# Tuning a minibinder against prefoldin subunit alpha

The target was prefoldin subunit alpha, part of a molecular chaperone, from the DPANN group of archaea. Its binding site consisted of a β-hairpin and the neighbouring helices.

Target sequence: MEQELMGKLNLAYQKSQEFDKQINIISQQTLELSKFGEHLDELISFEEKKILTSLGKGVFIKSSIDEKKLFVEVGTGIFIKKDPENARKVVDSQIKKLEELKNSLMLEASQNDEALKEMMKEIENKKQ

Starting minibinder, 73 residues: HSELRETREIPLGPGGDIILYVPADATKEEVIEALREGLDYLENHADENEILTEEDVEAMIEAVESAIEILEQ

Predicted structure:
């Protein structure tokens, strides 16, 4: 009985740690995707045609934007062209999916934390 | 991989939106290899790309497979 309860407690504690890791990963993914979306917004509104392109080591070459189409690479050298506006919509949809997943995990984590609290209270009552 | 290279552009399928870029001196065999590597990525890793839709992936697979078939005939 008490050994079984301690086993369940340990399992719930491990689940709590796993939920924390998953939620943190999703939060970082969401942040990175949001920053990319901001870069797309800048591109969409950008009216200048000239930029500096990095060659590395702090060295740049002046470049012209030929077209605002995005080239999305697949594997080695295969690209699909996408409009920045359409890509922005995909980014927003992906952020929404990540936020929904995060909320679902937070709910599961909250339920697991309540179970942990109850098991800890039960152990405390039996020992004292 | 260098940002500066002489490349050859090979459109895959209609519409001009799916493109293979290879070195300008790429052989037919190297083109086929690049297409097969792309197909493998599309079939196994495309869901890791946050910008590609399912429709994009399906269209790219079809275009790549068709290009391989033509080149190997």
């Amino acid at each position: 009985m008490e050994q079984e309860l301690m086993g369940k407690l340990n399992l719930a504690y491990q689940k709590s740690q796993e939920f924390d890791k998953q939620i943190n990963i999703i939060s970082q993914q969401t942040l990175e995707l949001s920053k990319f979306g901001e870069h797309l917004d800048e591109l969409i509104s950008f009216e200048e045609k000239k930029i500096l392109t990095s060659l590395g080591k702090g060295v740049f070459i002046k470049s012209s934007i030929d077209e605002k189409k995005l080239f999305v690479e697949v594997g080695t050298g295969i690209f699909i062209k996408k409009d920045p506006e359409n890509a922005r919509k995909v980014v927003d949809s992906q952020i929404k999916k990540l936020e929904e997943l995060k909320n679902s995990l937070m709910l599961e984590a909250s339920q697991n934390d309540e179970a942990l609290k109850e098991m800890m209270k039960e152990i405390e009552n039996k020992k004292q | 991989h260098s940002e500066l290279r002489e490349t050859r552009e090979i459109p895959l399928g209609p519409g001009g939106d799916i493109i293979l870029y290879v070195p300008a001196d790429a052989t037919k065999e190297e083109v086929i290899e690049a297409l097969r590597e792309g197909l493998d990525y599309l079939e196994n890793h495309a869901d890791e790309n946050e910008i590609l839709t399912e429709e994009d992936v399906e269209a790219m697979i079809e275009a790549v497979e068709s290009a391989i078939e033509i080149l190997e005939q």

The target's hairpin ran from F71 to K82, turning at T76 and G77. The binder's second strand paired with its edge, both binder helices rested against it, and the loop between them reached target L33 and F36.

All structures and binding outcomes here were predicted by computer, and none was measured. Each variant was made from the template, the best design up to that point, and mutation positions always refer to the binder.

## 1. Positions 35, 42 and 56

The first variant combined L to M at position 35, L to W at position 42 and D to Y at position 56. Computed binding went down sharply.

In the starting design, L35 had grazed target I78, L42 had rested on target V74, and D56 had touched target I80 while forming a salt bridge with target K82. The variant could not be placed reliably, so crowding by the new rings and loss of the charge pair were only possible explanations. The starting design remained the template.

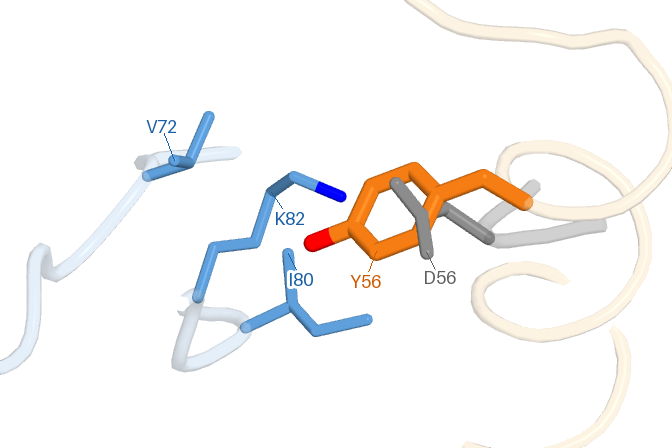
D to Y at position 56 near target V72, I80 and K82, overlaid on the earlier pose, with the old side chain gray, the new one orange and target residues blue. Dashes in these pictures mark polar contacts in a single prediction; only those that persist from model to model count as bonds in the text.

## 2. Positions 41 and 50

With Y to I at position 41 and E to P at position 50, computed binding went up.

The contacts did not explain the gain: position 41, in the first helix, still met target V74 and G75, and position 50, in the loop, still met target L33. Isoleucine may have suited that nonpolar patch better, or proline may have steadied the loop. Both mutations were carried forward.

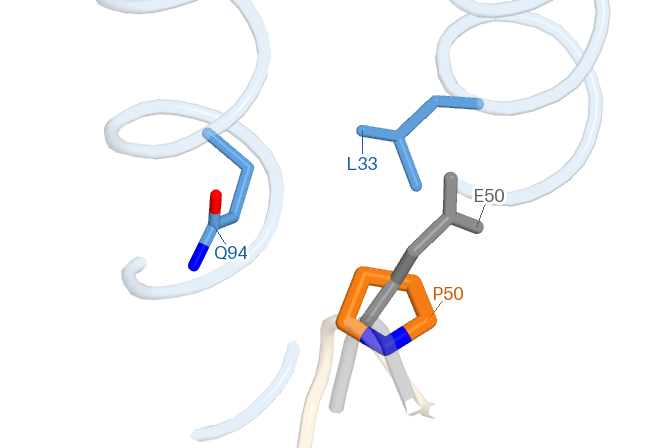
E to P at position 50, with target L33 and Q94.

## 3. Positions 18 and 50

Changing I to F at position 18 and P to Y at position 50 sent computed binding far down.

I18, on the pairing strand, had lain against target I80, and P50 against target L33. No dependable bound arrangement emerged. Either ring might have been too bulky for its site, and neither was kept.

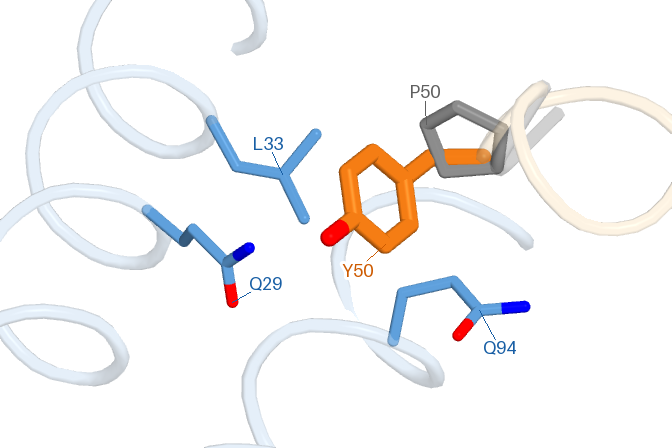
P to Y at position 50, with target Q29, L33 and Q94.

## 4. Positions 3, 19 and 70

This variant carried E to R at position 3, I to F at position 19 and I to E at position 70. Computed binding stayed about level.

F19 preserved the backbone hydrogen bond to target F79 and the contact with target K81, and added packing against target F71 and F79. Positions 3 and 70 had no lasting target contact before or after. The extra aromatic packing brought no net benefit, and the template stood.

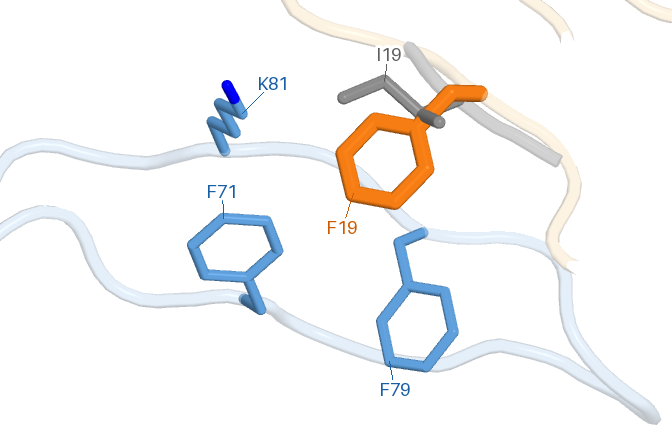
I to F at position 19, with target F71, F79 and K81.

## 5. Positions 17, 35 and 51

After D to Y at position 17, L to A at position 35 and I to V at position 51, computed binding went down steeply.

D17 had paired with target K81 through its backbone, L35 had brushed target I78, and I51 had leaned on target F36 and V72. The variant's placement was too uncertain to interpret, although the smaller side chains at 35 and 51 may have left gaps. The mutations were dropped.

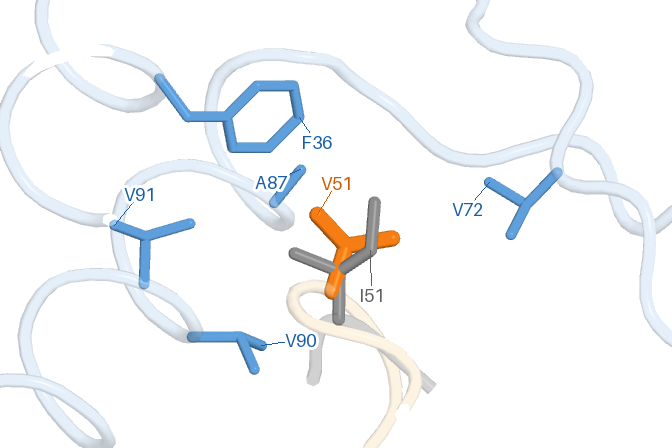
I to V at position 51, with target F36, V72, A87, V90 and V91.

## 6. Positions 34, 38 and 42

The first helix received A to R at position 34, G to D at position 38 and L to F at position 42. Computed binding went down.

A34 and G38 had scarcely reached the target, whereas R34 and D38 both hydrogen-bonded to the backbone of target T76. F42 reached target I78 as well as V74, while binder I41 lost that valine. Pressing a charged aspartate against target G75, T76 and I78, or accommodating the ring, may have cost more than the new bonds returned. The template was retained.

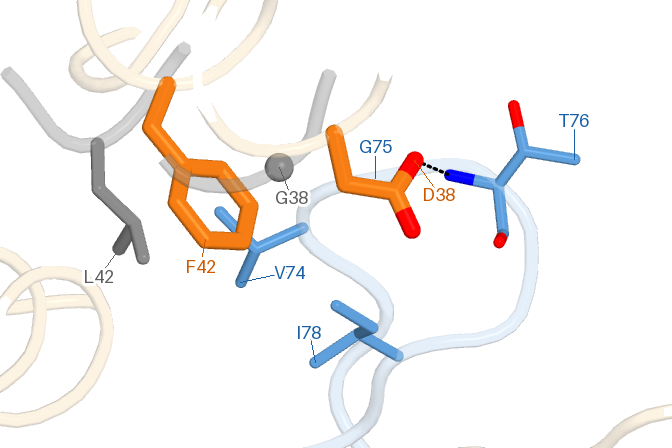
G to D at position 38 and L to F at position 42, with target V74, G75, T76 and I78.

## 7. Positions 18, 35 and 60

Next came I to W at position 18, L to Q at position 35 and M to D at position 60. Computed binding dropped a long way.

I18 and M60 had both covered target I80, M60 had also covered target V74, and L35 had lain near target I78. No trustworthy complex was predicted, but a charge at position 60 seemed poorly suited to this hydrophobic face. Nothing was carried forward.

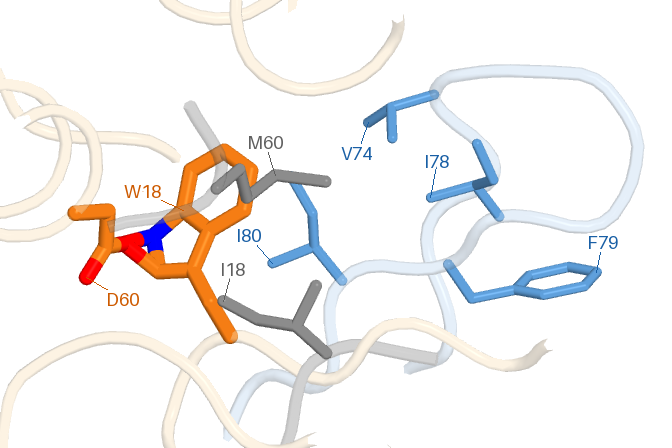
I to W at position 18 and M to D at position 60, with target V74, I78, F79 and I80.

## 8. Positions 18 and 41

Pairing I to L at position 18 with I to Q at position 41 drove computed binding down heavily.

L18 kept target I80 and added target I78, while Q41 kept target G75 but lost target V74. Binder D56 also slipped off target I80. A polar amide may have matched the patch poorly, and leucine generally favors strands less than isoleucine does. The template did not change.

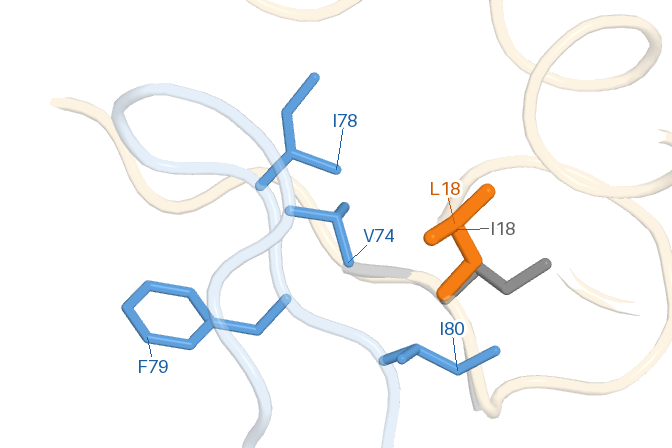
I to L at position 18, with target V74, I78, F79 and I80.

## 9. Positions 3, 34 and 51

The mutations were E to R at position 3, A to R at position 34 and I to M at position 51. Together they took computed binding up.

Where I51 had met target F36 and V72, the longer, more flexible M51 kept F36 and extended to A87, V90 and V91 on a target helix. R34 replaced alanine's faint contact with hydrogen bonding to target T76, while R3 found no steady partner. In the binder's loop, P50 moved from target L33 to Q94, and N49 bonded to the backbone of target E73. Positions 34 and 51 were both plausible contributors, and all three mutations entered the template.

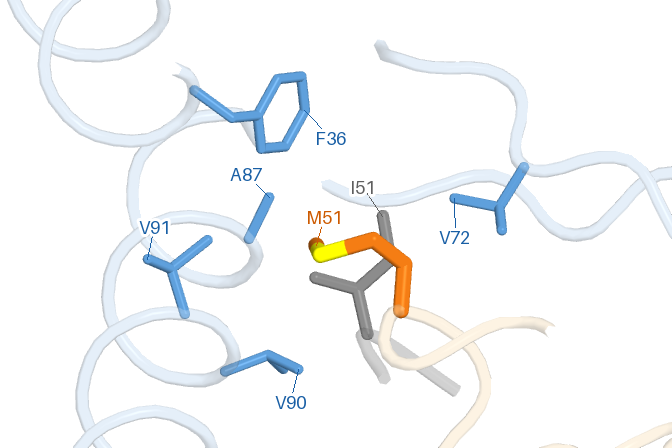
I to M at position 51, with target F36, V72, A87, V90 and V91.

## 10. Positions 20, 52 and 60

With L to M at position 20, L to D at position 52 and M to W at position 60, computed binding went far down.

L52 had nestled against target V72 and V74, which D52 hardly reached. M20 held target I78 but lost target G77, and W60 exchanged target F79 for I78. Placing a charge beside the valines was a likely cost, though it was not tested alone. The variant was set aside.

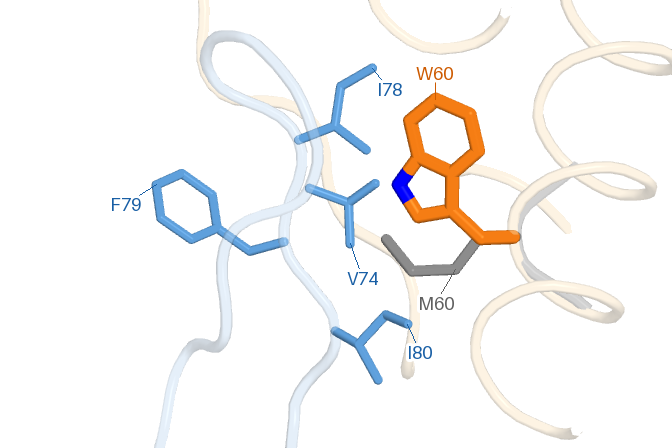
M to W at position 60, with target V74, I78, F79 and I80.

## 11. Positions 41, 42 and 56

This variant introduced I to V at position 41, L to F at position 42 and D to P at position 56. Computed binding fell sharply.

V41 and F42 stayed on target V74 and added target G75 and I80, respectively. P56, however, lost both the packing on target I80 and the salt bridge to target K82. Proline lacks a backbone NH and may also have distorted the second helix. The template was kept.

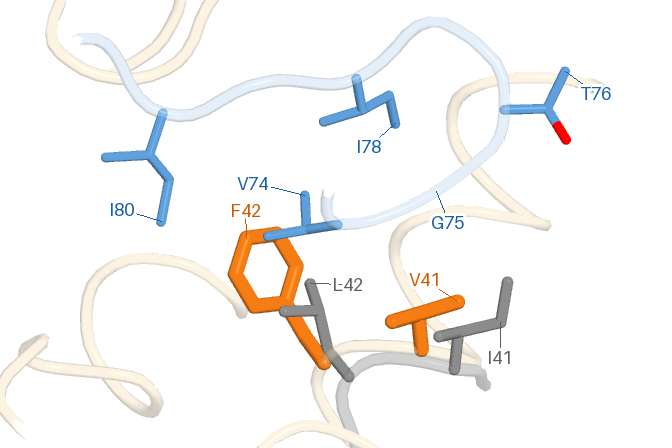
I to V at position 41 and L to F at position 42, with target V74, G75, T76, I78 and I80.

## 12. Positions 17, 18 and 52

Mutating D to K at position 17, I to M at position 18 and L to Y at position 52 brought computed binding down by a wide margin.

The template had joined D17 to target K81, I18 to target I80, and L52 to target V72 and V74. With no reliable placement, the cause stayed open: K17 might have repelled the target lysine, or tyrosine crowded the valines. None of the mutations was retained.

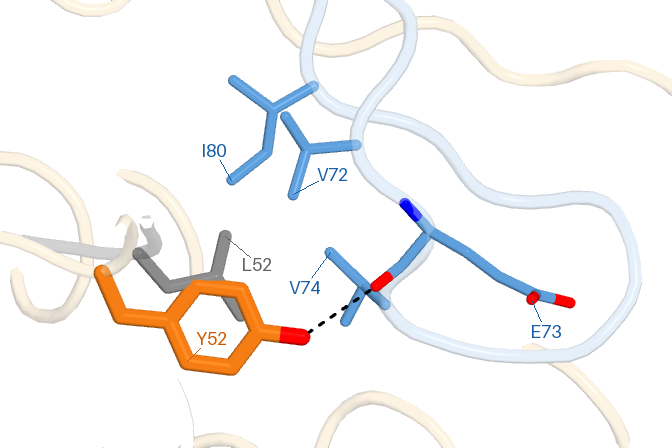
L to Y at position 52, with target V72, E73, V74 and I80.

## 13. Positions 4, 21 and 37

After L to F at position 4, Y to R at position 21 and E to G at position 37, computed binding went up.

F4 reached target L55, where leucine had made no steady contact. R21 kept the backbone bond to target G77 and the packing on target F79 but gave up target F71. Binder I19 now lay against both of those rings, and binder E9 gained a salt bridge to target K81. Position 37 still only skimmed target T76. The benefit may have come partly through these unmutated residues, and the variant became the template.

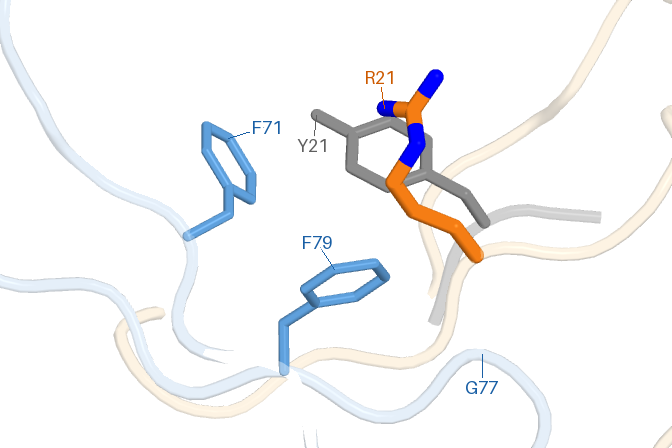
Y to R at position 21, with target F71, G77 and F79.

## 14. Positions 3 and 56

R to L at position 3, together with D to Y at position 56, moved computed binding down.

Position 3 remained at the fringe, near target L55. Y56 touched target I80 and K82 but could not form aspartate's salt bridge, and binder F4 and M60 lost target L55 and F79, respectively. A large ring was probably a poor substitute for a small polar partner of the lysine. The template stood.

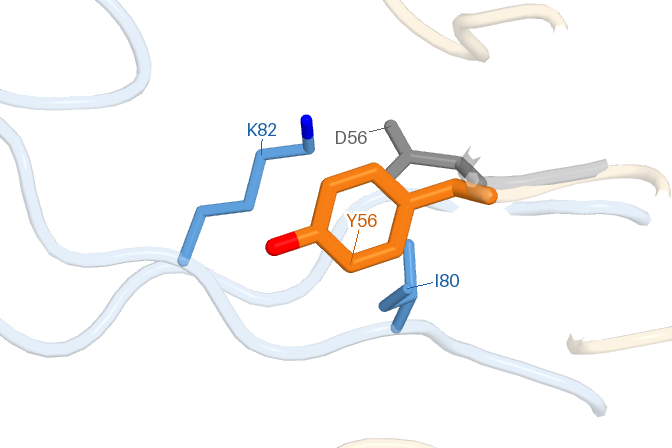
D to Y at position 56, with target I80 and K82.

## 15. Positions 34, 56 and 64

R to K at position 34, D to N at position 56 and V to T at position 64 left computed binding essentially unchanged.

N56 stayed on target I80 and replaced the salt bridge with a hydrogen bond to target K82, suggesting that a full charge was dispensable. K34 kept its backbone's bond to target T76, and T64, like valine, only grazed target I78. Binder F4 again lost target L55, here without a net penalty. The mutations were not adopted.

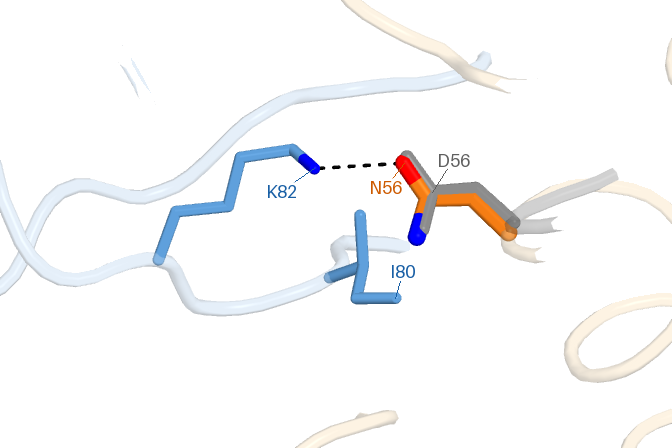
D to N at position 56, with target I80 and K82.

## 16. Positions 3, 19 and 42

This variant made R to Q at position 3, I to V at position 19 and L to Q at position 42. Computed binding held roughly steady.

V19 lost packing on target F71 and F79 but preserved the strand pairing. Q42 barely reached target V74, and Q3 stayed peripheral. Binder I18 and I41 also lost target I80 and V74, respectively. Binder R21 picked up target F71 and L52 picked up target I80, which may have compensated. The template was unchanged.

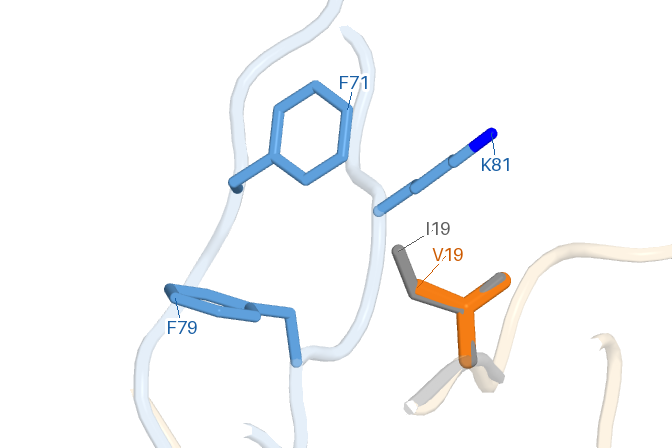
I to V at position 19, with target F71, F79 and K81.

## The resulting design and the target's preferences

Variant 13 was the best overall, with computed binding far above the start and a confidently predicted interface. It accumulated I41 and P50 from variant 2, R3, R34 and M51 from variant 9, and its own F4, R21 and G37.

Final sequence: HSRFRETREIPLGPGGDIILRVPADATKEEVIERLRGGLDILENHADENPMLTEEDVEAMIEAVESAIEILEQ

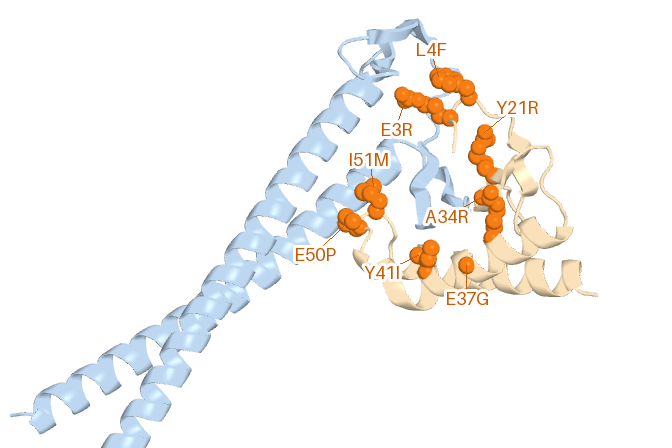
The final complex, with the target pale blue, the binder pale orange and side chains that differ from the start as orange spheres.

The predictions favored a binder strand, positions 17 to 21, paired through its backbone with target G77, F79 and K81. Position 19 tolerated isoleucine, valine or phenylalanine. Over the hairpin's hydrophobic face, formed by target V72, V74, I78 and I80, they favored nonaromatic, nonpolar side chains: binder I18, L20, I41, L52 and M60.

Around that core, they favored proline at 50, methionine at 51 reaching the target helices, arginine or lysine at 34 beside target T76, and aspartate or asparagine at 56 facing target K82. F4 and R21 belonged to a favorable combination, though neither was tested alone.

The predictions disfavored variants that replaced I18, put aromatic rings at 42, introduced aspartate at 38, 52 or 60, or placed tyrosine or proline at 56. Since those mutations always came with others, individual blame remained an inference. Overall, the predictions favored moderately sized nonpolar groups over the hairpin's face, with polar partners kept to its edges.